The target is a response regulator receiver protein from Hyphomicrobiales, possibly just one domain of it. Its site combines a cluster of acidic side chains, a stretch of helix, and loops carrying aromatic residues, lysines and a proline. The binder is a 72-residue minibinder with two helices.

Target sequence: MEVRARILIVEDEWLIAEDHAASLREAGYVVVGPVPSVKQALQAMENQEIDLALLDIQLWKEMSLPLAEHLKAKGVPFAFLSGYSDQKLPPDLSDREVIPKPVDAAFLAEAVARLCKHTG

Starting binder: MSRAELERELRRLQRQHRRYYRAQRRVRAEERRNRRRASPEERAHWEFRLRRLEYLLETLEDAIREVEEELA

Structure prediction before any mutation:
């Protein structure tokens, strides 16, 4: 069996998080989480290696931007998912991919595959 | 896009819409079960979740209409 990348999913709507996780698992990835908050995402990163992260921009009562800055500093590739509330990204994050929600399973898997080939 | 590709896209969108519609129904049911005892924070949280789901459903409905128009 081929070893697959470990993908962190940060999404606070559980049914959507489960949908994305199932899609990536079916594509052969290992899913870390999903986790609903920046705090839990940081804890997951301390406990295991992460190859790529998918970040909902707007979580309940917080934005994922501090986590994105942390991932950038550590050289971990990531993309944002954009939903209801369109937020402007800081200039130092404006080059990151933003995937509009709702996202289909095939597109999500292809985006992860593309991003995993570009080590950050 | 070919007719076959449009028909596959329509079915995909409809499946996703059904999943998110079920999610919305579950959130509304949770709200109904707990409304009388809910804190202001819990009420705000359900409202946040429902607004996001409503946006996603509307986006899918618009996409479905566009594909249906191309198939017509």
């Amino acid at each position: 069996m081929e070893v697959r990348a470990r993908i962190l999913i940060v999404e606070d709507e559980w049914l959507i998080a489960e949908d994305h996780a199932a899609s990536l698992r079916e594509a052969g990835y290992v899913v870390v989480g999903p986790v609903p908050s920046v705090k839990q995402a940081l804890q997951a990163m301390e406990n295991q290696e992460i190859d790529l992260a998918l970040l909902d921009i707007q979580l309940w009562k917080e934005m994922s931007l501090p986590l994105a800055e942390h991932l950038k500093a550590k050289g971990v590739p990531f993309a944002f998912l954009s939903g209801y509330s369109d937020q402007k990204l800081p200039p130092d994050l404006s080059d990151r991919e933003v995937i509009p929600k709702p996202v289909d399973a095939a597109f999500l898997a292809e985006a992860v595959a593309r991003l995993c080939k570009h080590t950050g | 896009m070919s007719r076959a590709e449009l028909e596959r896209e329509l079915r995909r969108l409809q499946r996703q819409h059904r999943r998110y519609y079920r999610a919305q129904r579950r959130v509304r049911a949770e709200e109904r079960r707990n409304r009388r005892r809910a804190s202001p924070e819990e009420r705000a949280h359900w409202e946040f979740r429902l607004r996001r789901l409503e946006y996603l459903l509307e986006t899918l409905e618009d996409a479905i209409r566009e594909v249906e128009e191309e198939l017509a």

The complexes here are computer models, so every binding outcome is a prediction, not a measurement.

At the start, binder helix 1 runs past target L15, I16, D19, V103 and D104. Helix 2 meets the target's acidic cluster (E11, D12, E13, D56) and the loops bearing W60, Y84, K101 and P102. All swaps are in the binder, and each mutant is built on the running best and compared with it.

L53F is a better predicted binder. On helix 2, the leucine only grazes target I16, while the phenylalanine lies against both I16 and E13. The larger ring probably fills space that leucine leaves open. Binder R26 loses touch with target L15, but this mutant becomes the running best.

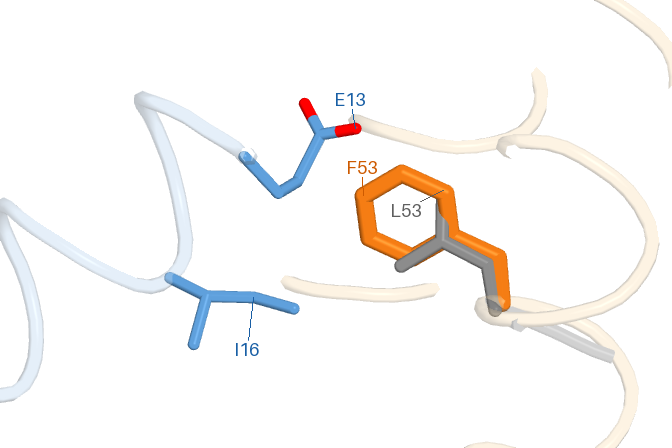
L53F beside target E13 and I16, with the old side chain gray, the new one orange and target residues blue. These views use one predicted model apiece and draw its polar contacts as dashes; the text follows the consensus of the predictions, so the two can differ.

With L56Q, the modelled interface deteriorates. The leucine, a turn further along helix 2, touches target I16, K101 and P102, and the glutamine keeps only P102. A neutral amide seems to give up hydrophobic contact without enough in return. Binder R52 also trades its salt bridge with target E11 for one with E13. L56 stays.

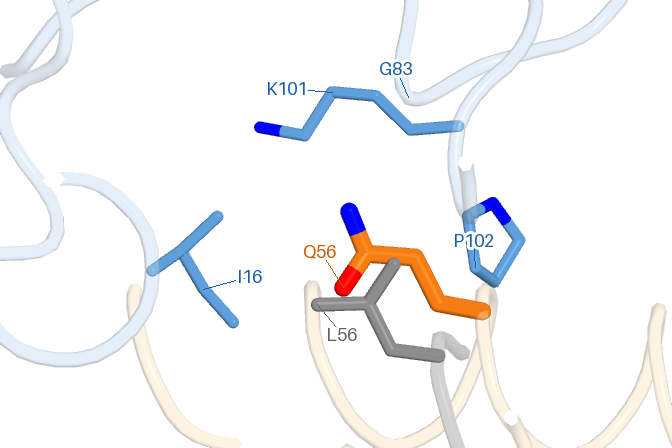
L56Q with target I16, G83, K101 and P102.

R52K+L56E is predicted to improve binding. R52 bridges to target E11 and D12 and hydrogen-bonds to the Q58 backbone. The lysine drops that hydrogen bond but adds a salt bridge with target D56, so its compact charge may suit the cluster better. Binder E56 retains contact with target I16 and pairs with K101, a charge match that neither leucine nor glutamine offers. Both swaps carry forward, with the credit undivided.

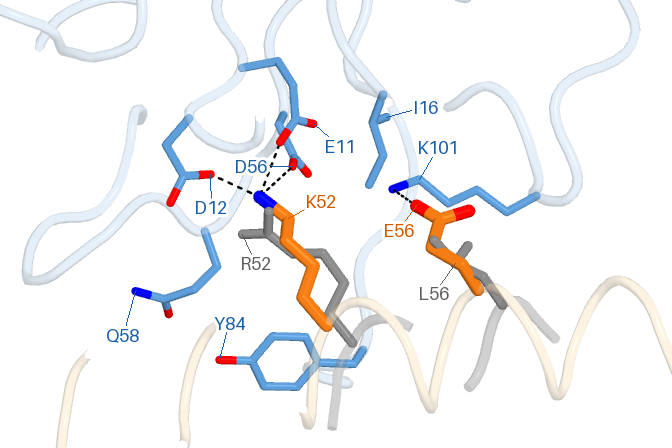
R52K+L56E among target E11, D12, I16, D56, Q58, Y84 and K101.

For E9K+Q16R+E42L+F48H, the predicted effect is positive. On helix 1, K9 removes a negative charge close to target D104, and R16 turns faint contacts into a salt bridge with target D19 and a hydrogen bond to the V103 backbone. On helix 2, F48 leans on target Q58, L59 and W60, whereas H48 keeps W60 and hydrogen-bonds to D12 and Y84. Position 42 has no lasting contact either way. Better polar matching is a plausible explanation, though no swap is isolated. All four join the running best.

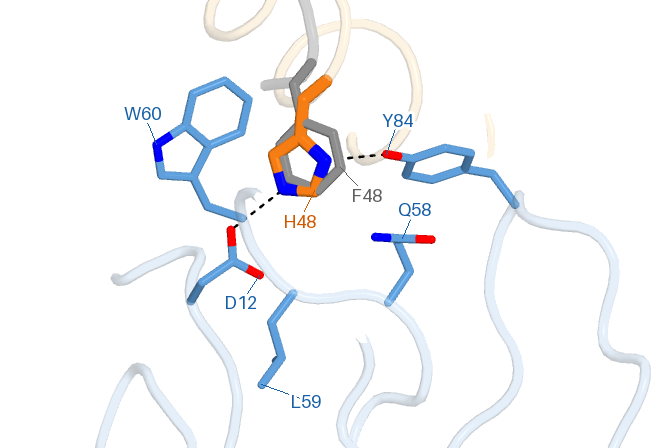
F48H with target D12, Q58, L59, W60 and Y84.

Y20R is a far poorer predicted binder. The tyrosine on helix 1 covers target L15, I16 and D19 and hydrogen-bonds to D19. Arginine gains a salt bridge there but abandons L15 and I16. Since this is a lone swap, it is good evidence that covering the greasy patch matters more than another charge pair. Y20 stays.

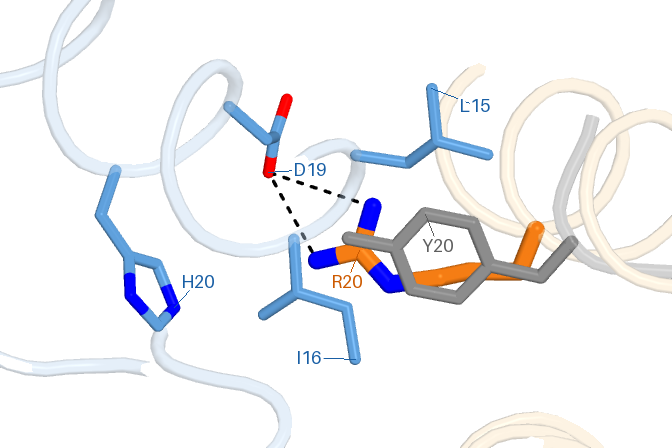
Y20R near target L15, I16, D19 and H20.

L13T+R16V+T59Y is predicted to impair binding severely and is dropped. Valine cannot reproduce R16's links to target D19 and V103, which makes it a likely culprit. T13 also loses a faint touch on target P102, and Y59 gives up P102 while gaining a hydrogen bond to the K101 backbone.

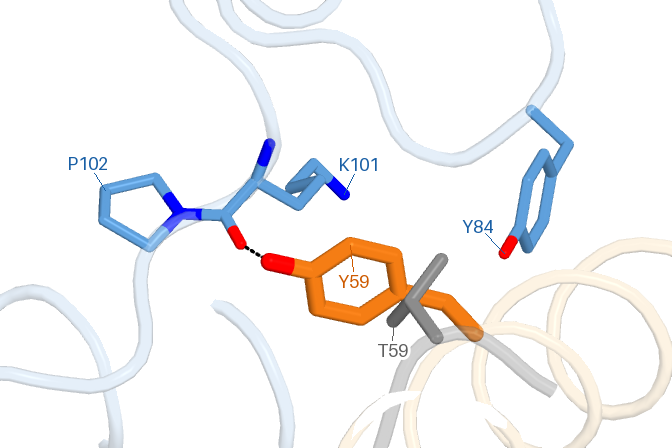
T59Y near target Y84, K101 and P102.

With R19E+H45Y+H48M+A63Y, the modelled interface deteriorates sharply, and the binder cannot be placed reliably, so only the old contacts offer clues. R19 pairs with target D19, which a glutamate would probably repel. Methionine cannot replace H48's hydrogen bonds to target D12 and Y84, and the tyrosines add bulk where H45 meets target W60 and A63 meets P102. None is kept.

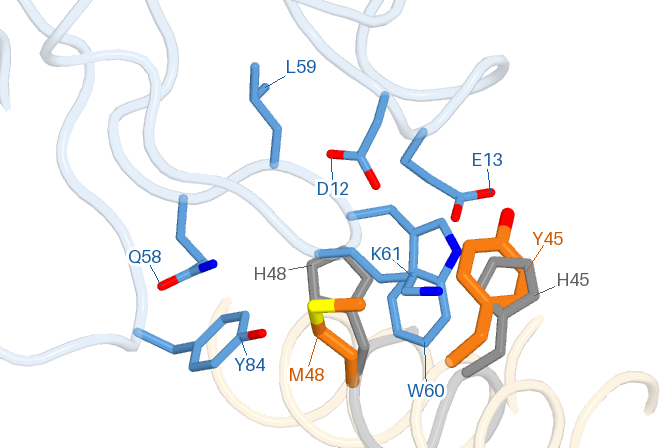
H48M and H45Y, overlaid on the earlier design's pose, near target D12, W60, K61 and Y84.

The predicted effect of R16Y+A63L is strongly negative. Y16 rests against target D19 but lacks the arginine's salt bridge and its hydrogen bond to V103. L63, though larger than alanine, makes less contact with target P102. Suspicion again falls on losing R16, and the running best stands.

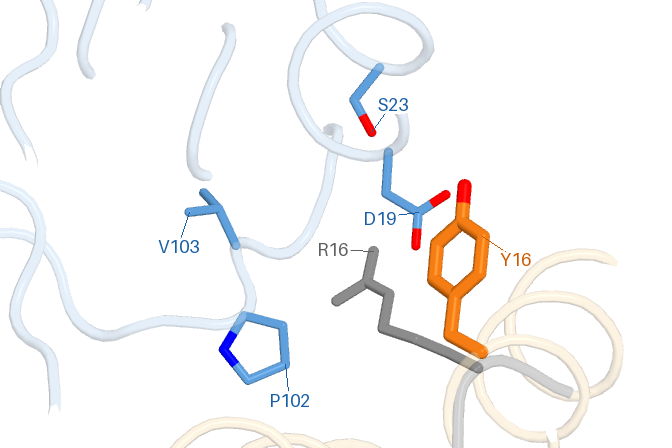
R16Y with target D19, S23, P102 and V103.

K9Y+R35G+T59G leaves predicted binding about the same. Y9 settles against target D104, which the lysine only brushes, and binder R12 regains a salt bridge there. G59 loosens the threonine's contact with target K101 and P102, while position 35 is off the interface. Either these changes matter little or they cancel, and they are not kept.

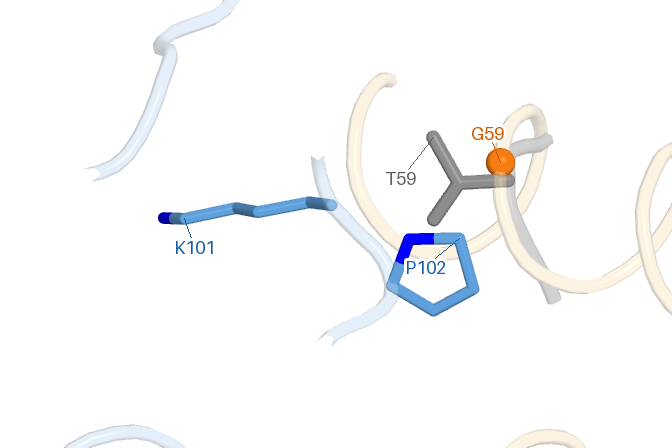
T59G beside target K101 and P102.

K9E+A23S+E41P+K52I is a much poorer predicted binder, with no dependable placement on the target. Isoleucine removes the charge that K52 offers target E11, D12 and D56, probably a heavy cost. In addition, proline removes E41's salt bridge with target K61 and may distort helix 2, and E9 restores an acid near target D104. A23 had only marginal contact with target L15. The mutant is discarded.

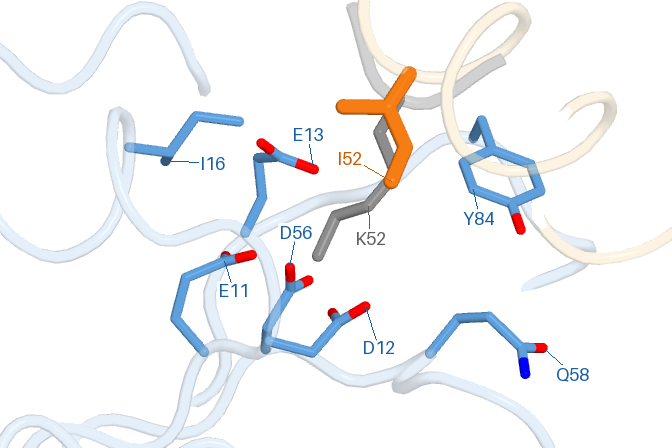
K52I, superimposed on the earlier design's pose, among target E11, D12, E13 and D56.

R16K+E41S+K52D is also predicted to impair binding greatly, and again the binding mode is uncertain. Aspartate at 52 would face the acids that the lysine pairs with, so repulsion is the obvious suspect. S41 forfeits the salt bridge with target K61, and K16 keeps arginine's charge but has less reach. Nothing carries forward.

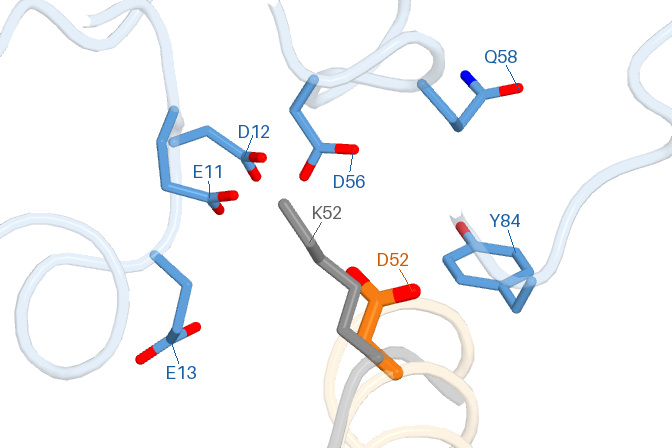
K52D, placed on the earlier design's pose, facing target E11, D12, E13 and D56.

With E7R+Y55H+T59G, the modelled interface improves. Y55 on helix 2 spreads across target S82, G83, Y84 and K101 and hydrogen-bonds to S82. The smaller histidine instead hydrogen-bonds to the backbones of G83 and K101. G59 only skims target P102, and position 7 makes no sustained contact. Elsewhere, binder K9 gains a salt bridge with target D104, while H48 and K52 let go of Y84. T59G already appeared in a neutral mutant, which points toward H55 without proving it. This is the new running best.

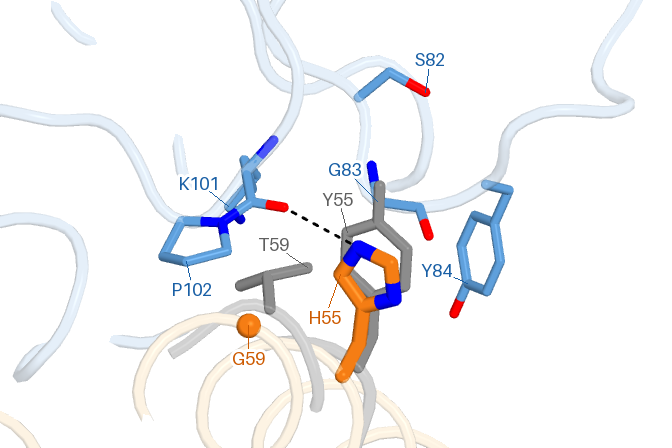
Y55H+T59G with target S82, G83, Y84, K101 and P102.

R15D+Y21D has essentially no predicted effect. Neither helix 1 position engages the target before or after, which is probably why added acids are tolerated here. The swaps are left out.

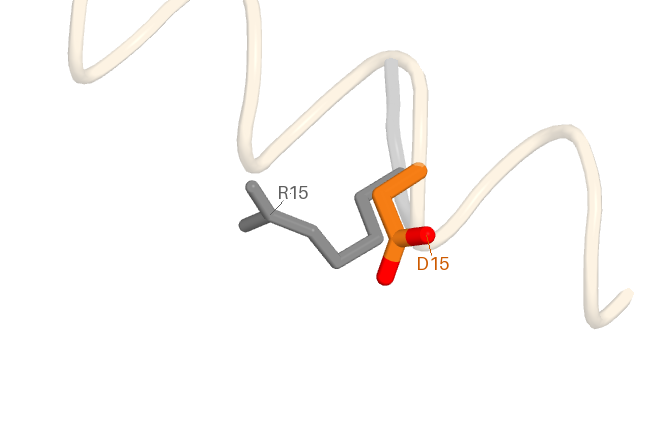
R15D, with no target residue near enough to draw.

R26A likewise leaves predicted binding about level. Although R26 touches target L15 in the starting design, it has no stable contact in the running best, and neither does alanine. It appears dispensable, but without a gain the arginine stays.

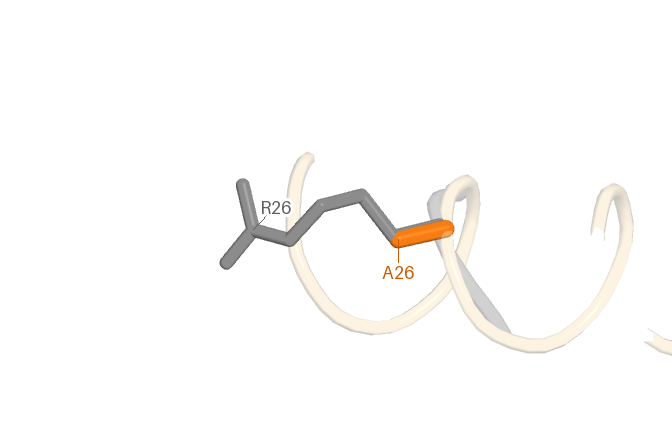
R26A, with no target residue in drawing range.

For K52A+E56A, the predicted effect is strongly negative. The salt bridges from K52 to target E11, D12 and D56 vanish, as does the one from E56 to target K101. The alanines manage only glancing contact with target I16 and, for A56, P102. Binder F53 and H55 lose contacts too, suggesting that the charged pair helps seat helix 2. Their separate shares are unresolved, and both are retained.

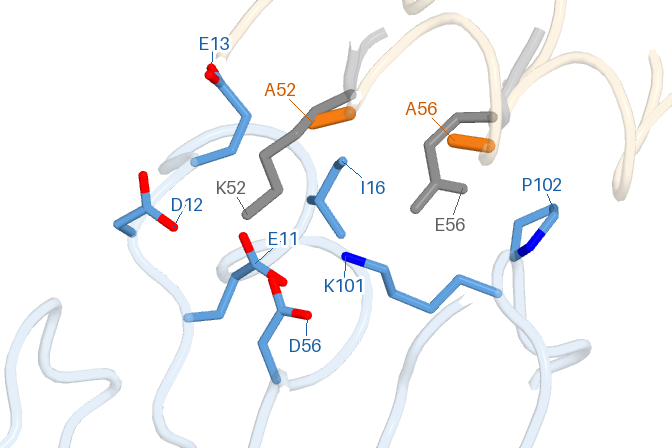
K52A+E56A with target E11, D12, I16, D56, K101 and P102.

R16Y+E56W+L60F is a far poorer predicted binder. W56 touches target I16, H20, K101 and P102 but cannot form glutamate's salt bridge, and Y16 again gives up the polar links to target D19 and V103. F60 simply takes over leucine's contact with target P102. Aromatic bulk does not seem to repay the lost charge pairs, though R16Y also featured in an earlier large drop and might explain much of this one. The running best holds.

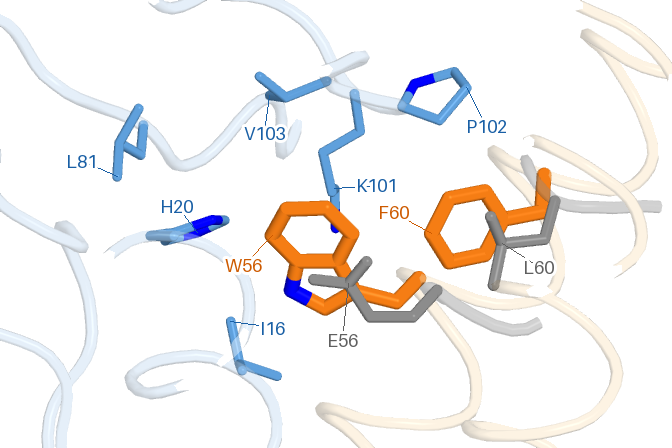
E56W+L60F near target I16, H20, K101 and P102.

With R36G+A63M, the modelled interface is about as good as before. Position 36 is away from the target. M63 reaches target P102 and D104, which the alanine now misses, but binder F53 loses target I16, and H55 and E56 sit less closely against K101. The gain at the edge may be offset in the center, and neither swap is kept.

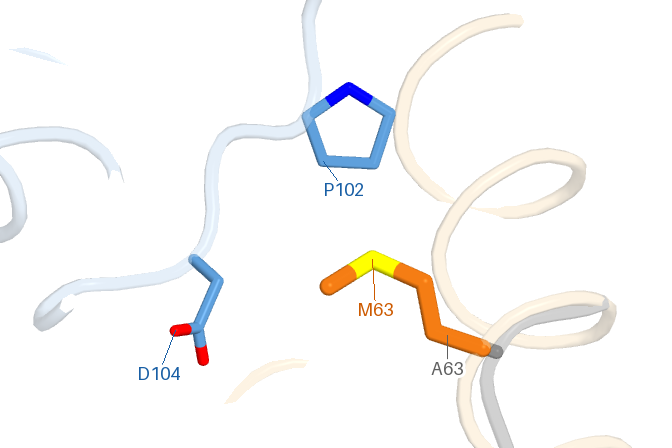
A63M beside target P102 and D104.

The best design overall therefore carries E7R+E9K+Q16R+E42L+F48H+R52K+L53F+Y55H+L56E+T59G. It is a far better predicted binder than the start, with a confidently modelled interface.

Final binder: MSRAELRRKLRRLQRRHRRYYRAQRRVRAEERRNRRRASPELRAHWEHRLRKFEHELEGLEDAIREVEEELA

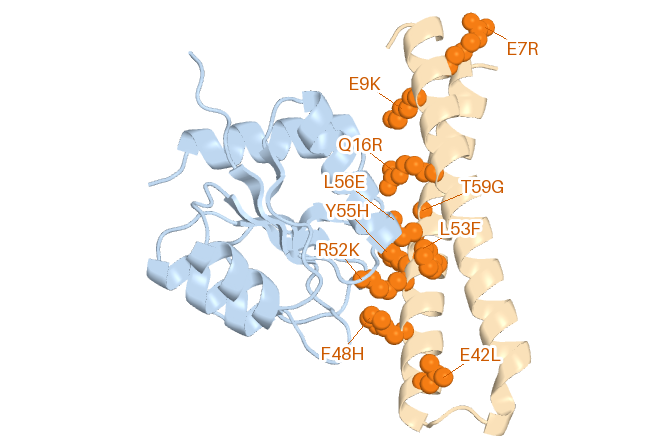
The final complex, with the target pale blue, the binder pale orange and side chains that differ from the start as orange spheres.

What the predictions favor against this target is matched charges around a well-covered hydrophobic patch. On helix 2, that means lysine at binder 52 for target E11, D12 and D56, and glutamate at 56 for target K101. On helix 1, it means arginine at 16 for target D19 and the V103 backbone. Every mutant that replaces K52, E56 or R16 is predicted to bind far worse, although each includes other swaps.

Single swaps give the cleanest evidence, and they favor aromatic rings over target I16: tyrosine at binder 20, which also reaches L15 and D19, and phenylalanine at 53. Histidines at 48 and 55 appear to suit the loops, bonding to target D12 and to the G83 and K101 backbones respectively. Supporting pairs join binder K9, R19, E41 and R49 to target D104, D19, K61 and E13, in that order.

The models argue against acids facing the target's acids, against stripping the charges at binder 16, 52 and 56, even for larger side chains, and against trading the ring at 20 for a salt bridge. Positions off the interface, such as 15, 21, 26, 35 and 36, look tolerant but show no predicted gain.